Student: The target is the MATH domain of Arabidopsis thaliana MATH domain and coiled-coil domain-containing protein At3g58340: DKKFCWEIKNFSSLNSERCHSVPVVIGDCKWRLVAFPKGYKADYLSLYLEVADFKSLPSGWRRYVKFRACIVNQLSQELSVQQETQRWFDQNAPGWGFENMLLLTELNAKDGGFLVNGQVMIVAEV

The starting nanobody, numbered sequentially along its chain, is: EVQVVESGGGLVQPGGSLRLSCAASGFTSNTFINAMAWYRQAPGNQHERVAIIGLSGSALYRDSVKGRFTISRDNAKNTGYLQMNSLKSEDTAVYYCATRAVFRGPVYIPKEYWGQGTQVTVSS

In silico complex, binder last:
Amino acid sequence: DKKFCWEIKNFSSLNSERCHSVPVVIGDCKWRLVAFPKGYKADYLSLYLEVADFKSLPSGWRRYVKFRACIVNQLSQELSVQQETQRWFDQNAPGWGFENMLLLTELNAKDGGFLVNGQVMIVAEV
Amino acid sequence: EVQVVESGGGLVQPGGSLRLSCAASGFTSNTFINAMAWYRQAPGNQHERVAIIGLSGSALYRDSVKGRFTISRDNAKNTGYLQMNSLKSEDTAVYYCATRAVFRGPVYIPKEYWGQGTQVTVSS
């Protein structure tokens, strides 16, 4: 299992519907995190794990992944929000995750610990 | 079925005190409340988080209430409290309790449960 951190800088100023992390090599695949900072279908931050270069992988590729994600509370670690899941990823399902990772009102709360100095921190373990 | 019920709201003069209670029930033995939070909403405004407390007692407060409000919890009773002192007219709102419950199992899944709210009115 590999643990990596994604710092989303200037979170409140993001204009796009989605953003993604720099890919990380785990095993023989490049993986990245994808976030919908204004929500996908609800008032939540949505967060997904995705095979970054899935189109370049051989036909029939598959990976079984245990994915744990943590939205870090930068003021109090025990108040961090964590979710986990496990799933086969393949060419037909190269990304999977949490549509309702963290309520946006909680994420954006002043002095709430998730948004500090314009930055949100996410830690993933794959 | 999980229930979250607030109590303790009411009418109070500026400078007064109120203590809100949040009783959470209906959880199974494989569930614990990771965090309890108080939110408030005045008419025409978005709700805002006032305070949150974790399982071990770590607490965070909105700046406007820091030093006046104290959040606490009784883990054995799944009950949270918000002691509100030195109340001001701008504290007038419906106060909601929200709990973050975590279910222990093959997949770690947090869920949030909200109460229906209790009115706090600060008026001279």
């Amino acid at each position: 299992d590999k643990k990596f951190c994604w710092e989303i800088k200037n979170f409140s100023s993001l204009n796009s519907e989605r953003c993604h992390s720099v890919p990380v090599v785990i095993g023989d695949c490049k993986w990245r995190l994808v976030a919908f900072p204004k929500g996908y279908k609800a008032d939540y931050l949505s967060l997904y794990l995705e095979v970054a270069d899935f189109k370049s992988l051989p036909s029939g590729w598959r990976r079984y992944v245990k994915f744990r994600a943590c939205i870090v509370n930068q003021l109090s670690q025990e108040l961090s929000v964590q979710q986990e899941t496990q799933r086969w990823f393949d060419q037909n399902a190269p990304g999977w995750g949490f549509e309702n990772m963290l309520l946006l009102t909680e994420l954006n709360a002043k002095d709430g610990g998730f948004l500090v100095n314009g930055q949100v921190m996410i830690v993933a373990e794959v | 079925e999980v229930q979250v019920v607030e109590s303790g709201g009411g009418l109070v003069q500026p400078g007064g005190s109120l203590r809100l209670s949040c009783a959470a029930s209906g959880f199974t033995s494989n569930t614990f409340i990771n965090a309890m939070a108080w939110y408030r909403q005045a008419p025409g405004n978005q709700h805002e988080r006032v305070a949150i407390i974790g399982l071990s007692g770590s607490a965070l407060y909105r700046d406007s209430v820091k030093g006046r409000f104290t959040i606490s919890r009784d883990n054995a009773k799944n009950t949270g409290y918000l002691q509100m002192n030195s109340l001001k007219s701008e504290d007038t709102a419906v106060y909601y309790c929200a709990t973050r419950a975590v279910f222990r199992g093959p997949v770690y899944i947090p869920k949030e449960y909200w109460g229906q709210g209790t009115q706090v009115t600060v008026s001279s």

Tutor: Every structure and change in binding here is predicted, not measured.

Student: I'm thinking about Asn34→Asp + Pro110→Val for the binder. Worth it?

Tutor: Probably not; binding is predicted to fall. The edits sit in the binder's CDR1 and CDR3 loops, but neither design docks reliably, so contacts cannot explain the drop.

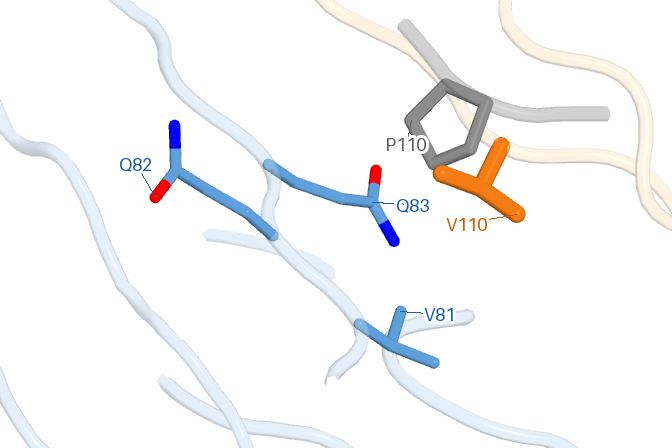
Pro110→Val near target Val81, Gln82 and Gln83, with the old side chain gray, the new one orange and target residues blue. Each close-up shows one of several predicted models, with close polar atoms joined by dashes; a bond that most other predictions lack is treated as absent in the text.

Student: Is Gly54→Ser + Pro110→Asn likely to strengthen binding?

Tutor: No, it is predicted to weaken it. CDR2 and CDR3 each gain a polar side chain, again without a dependable structure to interpret. The starting design remains the parent.

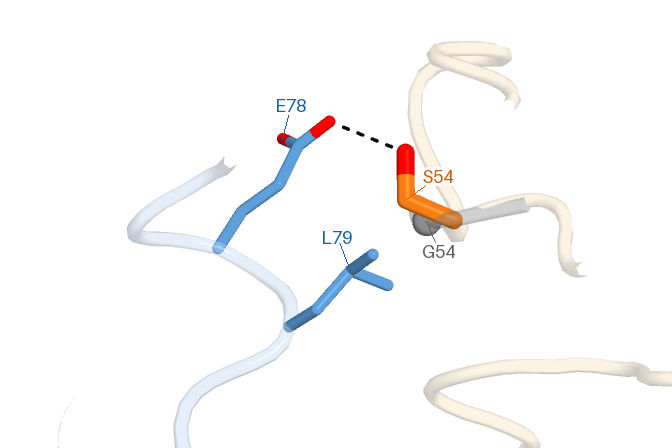
Gly54→Ser near target Glu78 and Leu79.

Student: If the parent acquires Asn34→Val + Ala35→Tyr, which way does binding move?

Tutor: Downward, by prediction. CDR1 becomes bulkier and more hydrophobic, but its placement on the target stays uncertain.

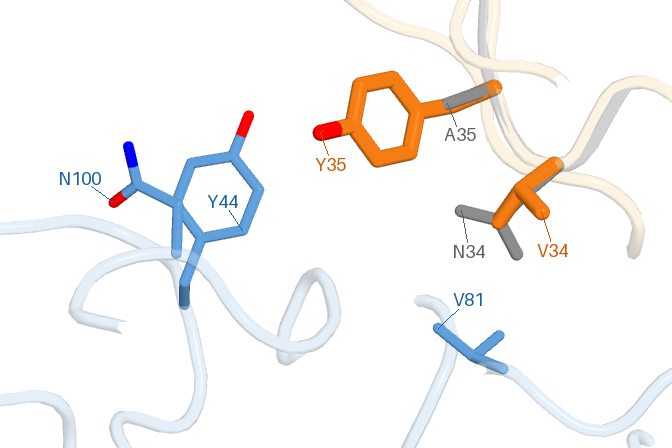
Asn34→Val + Ala35→Tyr with target Tyr44, Val81 and Asn100, the old binder overlaid on the new pose.

Student: Is Ser58→Ala + Val107→Asp a stronger or weaker binder than the parent?

Tutor: Far stronger in the prediction, and it becomes the parent. The binder now has a well-defined placement. Its Ala58 rests against Glu78 on a target helix, while its Asp107 packs against and hydrogen-bonds to Thr85 on a target strand. Valine's side chain cannot make that bond, which may help explain the gain, though neither edit is isolated.

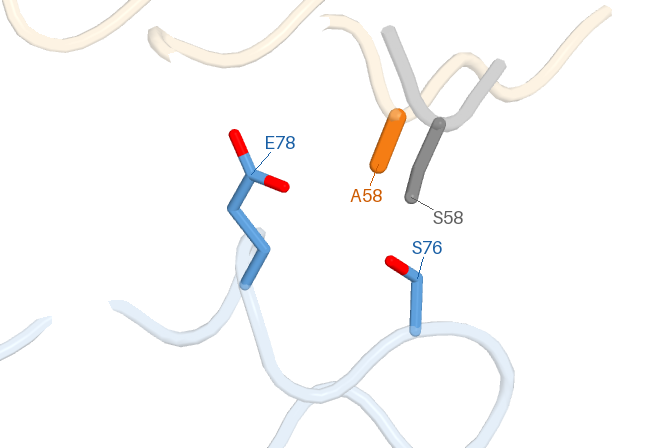
Ser58→Ala near target Ser76 and Glu78.

Student: I only have budget for designs that improve binding. Does Ser56→Lys + Tyr108→Ile qualify?

Tutor: It doesn't; predicted binding is flat. Binder Lys56 keeps the backbone hydrogen bond to target Glu78 and adds packing there. Binder Ile108 keeps the backbone pairing with target Glu84 but loses tyrosine's contact with target Gln82. Relying on backbone bonds may make both positions tolerant. The parent stays.

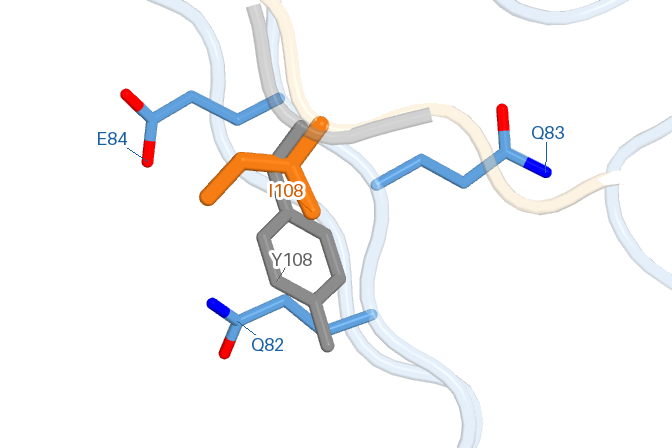
Tyr108→Ile near target Gln82, Gln83 and Glu84.

Student: Would Ile53→Tyr + Ser56→His be worthwhile?

Tutor: Probably not; a large loss is predicted. In the parent, Ile53 only grazes target Leu79, and the binder's Ser56 backbone bonds to target Glu78. With two rings added, docking becomes unreliable, perhaps because CDR2 is crowded.

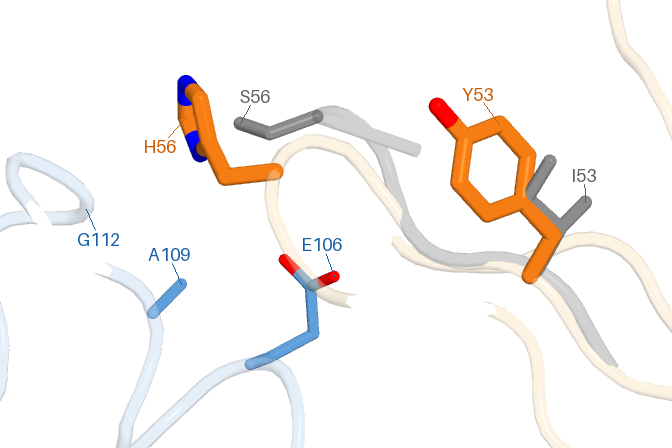
Ile53→Tyr + Ser56→His with target Glu106, Ala109 and Gly112, the old binder overlaid on the new pose.

Student: Is Gly54→Ser + Leu55→Arg + Ala58→Thr likely to help?

Tutor: No, weaker binding is expected. The binder's new Ser54 and Thr58 hydroxyls hydrogen-bond to target Glu78, but its residues 55 and 56 lose their backbone bonds to that glutamate. Side-chain bonds may be a poor substitute for a backbone already shaped around the carboxylate.

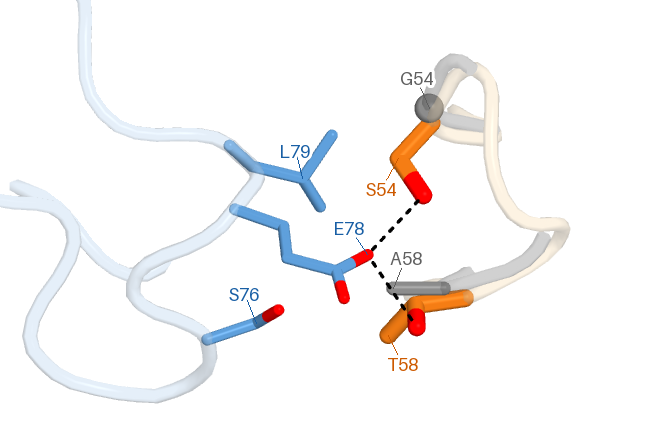
Ala58→Thr and Gly54→Ser near target Ser76, Glu78 and Leu79.

Student: Suppose the parent gains Pro110→Val + Glu112→Tyr. Where does binding go?

Tutor: Sharply upward, by prediction, making this the new parent. Binder Glu112 sits close to target Glu106, another negative charge. Tyrosine removes that likely repulsion, hydrogen-bonds to the glutamate and packs against target Tyr44 and Leu103.

Binder Val110 keeps proline's contact with target Gln83, reaches target Val81 and adds a backbone hydrogen bond to that glutamine, plausibly through the amide hydrogen proline lacks. Both edits may contribute, although Pro110→Val also appears in the first, weaker design.

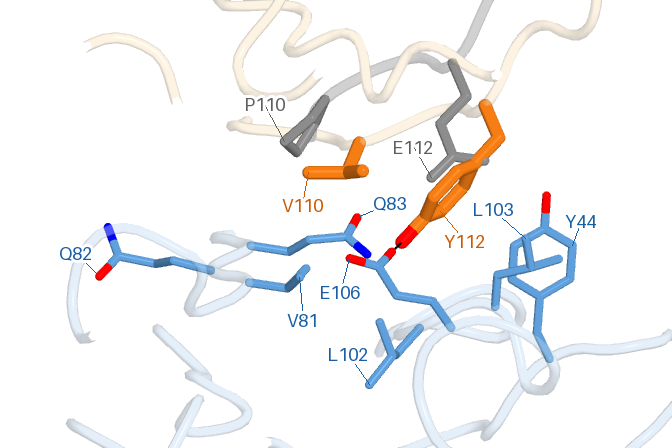
Pro110→Val + Glu112→Tyr near target Tyr44, Val81, Gln83, Leu103 and Glu106.

Student: Is Leu55→Arg + Val110→Met stronger or weaker than that parent?

Tutor: Neither; it is predicted to be about on par, so the parent stays. Binder Arg55 retains the backbone bond to target Glu78, and binder Met110 reproduces valine's contacts with target Val81 and Gln83.

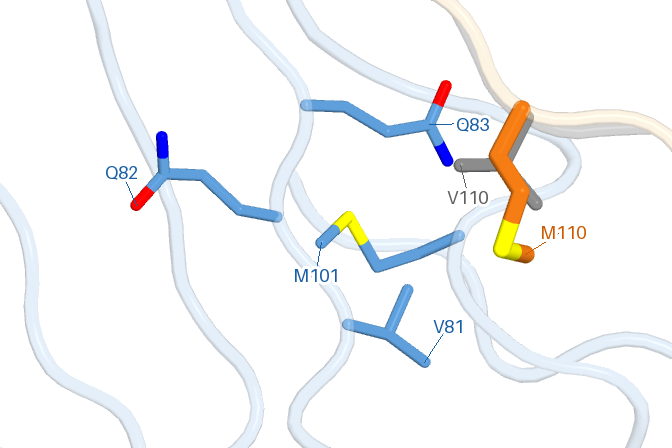
Val110→Met near target Val81, Gln83 and Met101.

Student: Does Ile109→Arg + Val110→Phe + Tyr112→Arg earn a place in my budget?

Tutor: It doesn't; predicted binding falls steeply, and the placement becomes uncertain. The parent's Ile109 lies against target Phe98, its Val110 against target Val81, and its Tyr112 against target Tyr44 and Leu103. Two charges and a bulky ring probably disrupt this largely hydrophobic fit.

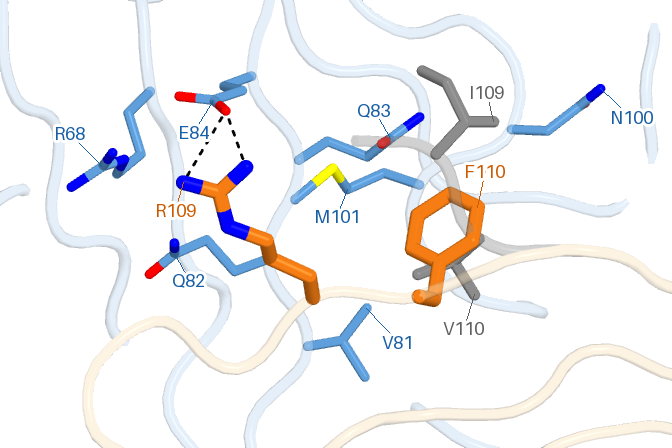
Val110→Phe and Ile109→Arg near target Arg68, Val81, Gln83 and Asn100.

Student: I'm considering Ile52→Lys + Ser56→Tyr + Tyr112→Arg. Worth it?

Tutor: Probably not; much weaker binding is predicted, with no trustworthy docking. Binder Ile52 normally packs against target Leu79, an unpromising partner for lysine, and the binder again gives up Tyr112. Either could matter, as could the ring at binder position 56.

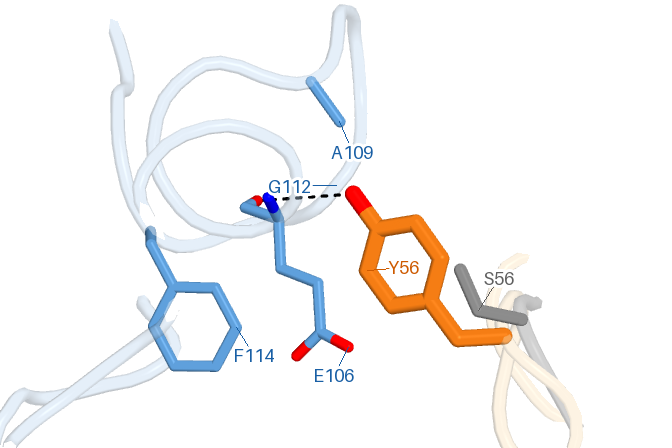
Ser56→Tyr with target Glu106, Ala109, Gly112 and Phe114, the old binder overlaid on the new pose.

Student: Is Leu55→Asn + Ser56→Lys likely to strengthen binding?

Tutor: No, it is predicted to be neutral and is not kept. Both binder positions still reach target Glu78 through their backbones, and lysine's extra packing there brings no evident benefit.

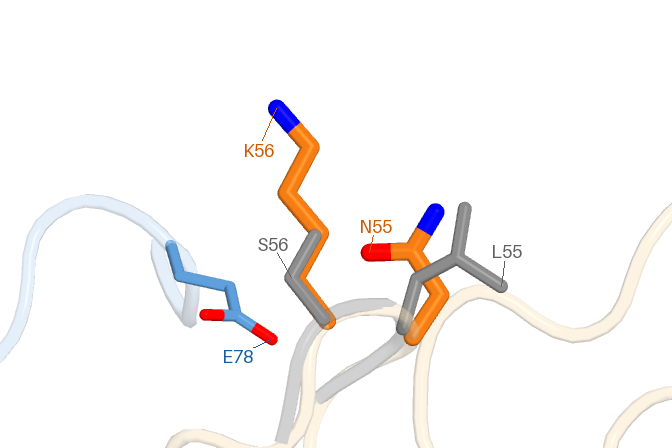
Leu55→Asn + Ser56→Lys near target Glu78.

Student: With Ser56→Lys + Ala59→Thr + Tyr108→Ile, which direction would binding take?

Tutor: Slightly upward in the prediction, so this becomes the parent. Binder Lys56 adds packing against target Glu78, and binder Ile108 stays paired with target Glu84. Binder residue 59 makes no lasting contact as alanine or threonine. The other two edits are neutral together on an earlier parent, and the contacts don't clearly explain this small gain.

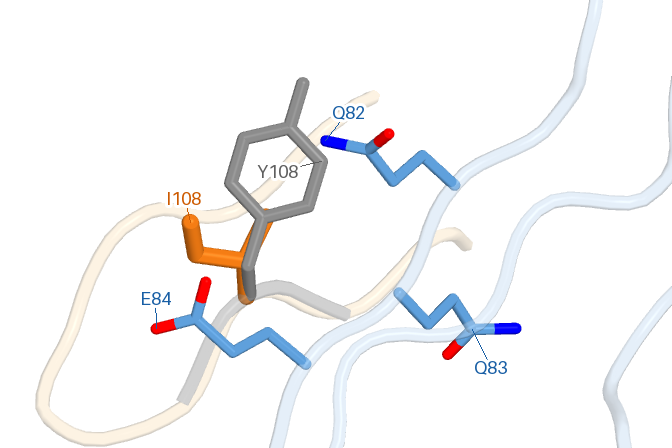
Tyr108→Ile beside target Gln82, Gln83 and Glu84.

Student: Is Phe103→Tyr + Asp107→Ser + Lys111→Pro stronger or weaker?

Tutor: Weaker, as modelled. Binder residue 107 loses its hydrogen bond to target Thr85 and its salt bridge to target Arg87. Binder residues 103 and 111 have no stable contacts before or after, yet CDR3 seems to shift: its Ile108 lets go of target Glu84, and its Val110 leaves target Val81 and bonds to target Asn100.

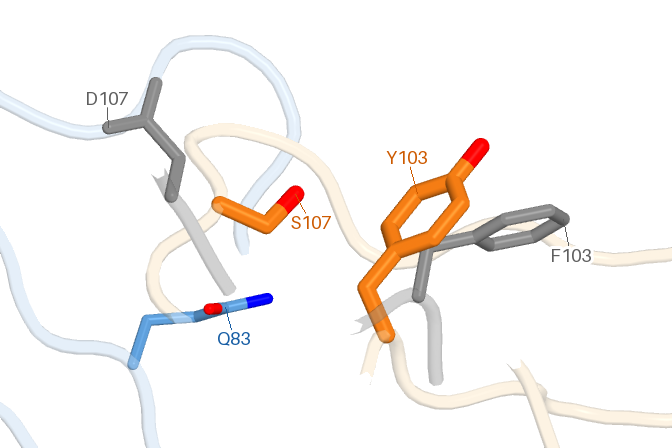
Asp107→Ser and Phe103→Tyr with target Gln83, the old binder overlaid on the new pose.

Student: Does Thr31→Val + Phe32→Tyr + Leu55→Arg qualify for my budget?

Tutor: It doesn't; computed binding is flat. Neither CDR1 position engages the target consistently, and binder Arg55 makes the same backbone bond to target Glu78 as leucine.

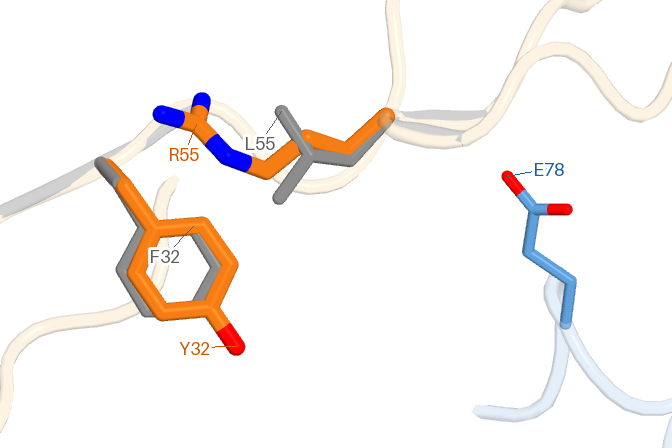
Leu55→Arg and Phe32→Tyr with target Glu78.

Student: Is Phe32→Tyr + Asp107→Ser worth making?

Tutor: Not for binding; no change is expected. Binder Tyr32 has no steady partner, while binder Ser107 keeps the hydrogen bond and packing with target Thr85. The salt bridge to target Arg87 therefore looks dispensable. The earlier loss involving Asp107→Ser probably depends on its companions, perhaps proline constraining the loop.

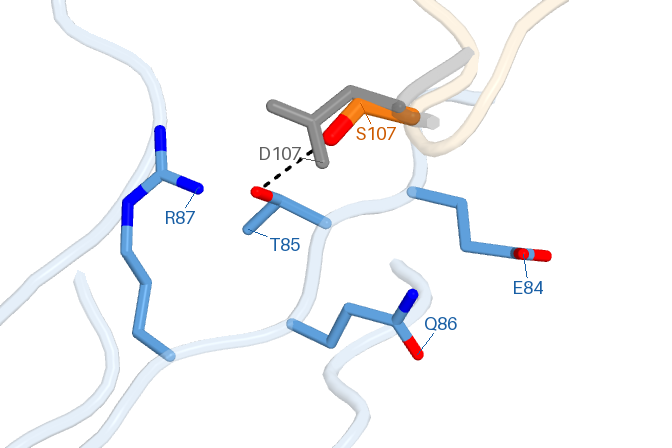
Asp107→Ser near target Glu84, Thr85, Gln86 and Arg87.

Student: Is Lys56→Arg + Ala58→Ser likely to improve binding?

Tutor: No, the prediction is neutral. Both binder residues keep their backbone bonds and packing with target Glu78. The serine adds a side-chain bond to it while binder Gly57 loses a backbone one, possibly an even trade.

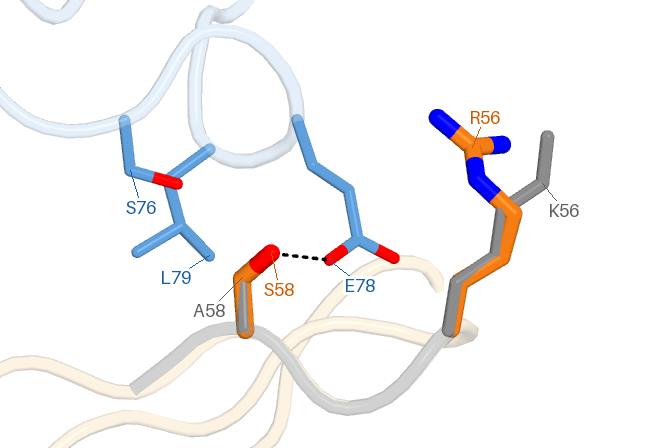
Lys56→Arg + Ala58→Ser near target Ser76, Glu78 and Leu79.

Student: Which design is best overall?

Tutor: The one carrying Ser56→Lys + Ser58→Ala + Ala59→Thr + Val107→Asp + Tyr108→Ile + Pro110→Val + Glu112→Tyr, predicted to bind far better than the start: EVQVVESGGGLVQPGGSLRLSCAASGFTSNTFINAMAWYRQAPGNQHERVAIIGLKGATLYRDSVKGRFTISRDNAKNTGYLQMNSLKSEDTAVYYCATRAVFRGPDIIVKYYWGQGTQVTVSS

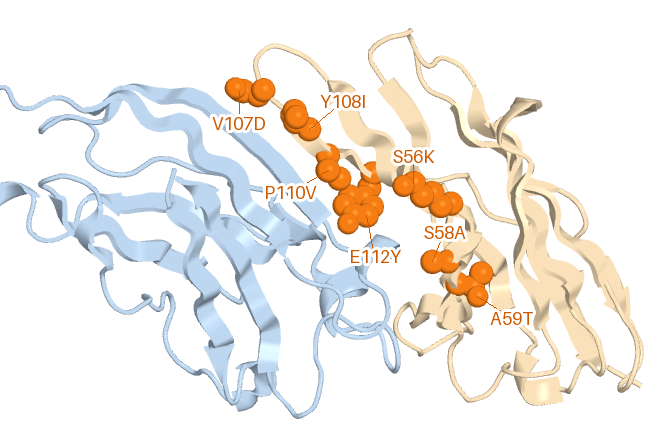
The whole final complex, target pale blue and binder pale orange, with side chains that differ from the start as orange spheres.

Student: So what does this target want from a binder?

Tutor: The predictions favor a CDR2 whose backbone at 55 to 58 cradles target Glu78, with a small residue at 58 and hydrophobic binder Ile52 and Leu60 against target Leu79.

In CDR3, they favor aspartate or serine at 107 for target Thr85, backbone pairing from 108 to target Glu84, isoleucine at 109 for target Phe98, and valine or methionine at 110 for target Val81 and Gln83. Binder Tyr112 suits target Tyr44, Leu103 and Glu106, and binder Arg49 and Arg100 form salt bridges with that glutamate.

They argue against charges at binder positions 52, 109 and 112, rings at 53 and 56, and edits that displace the backbone bonds, though each warning comes from edits made in combination.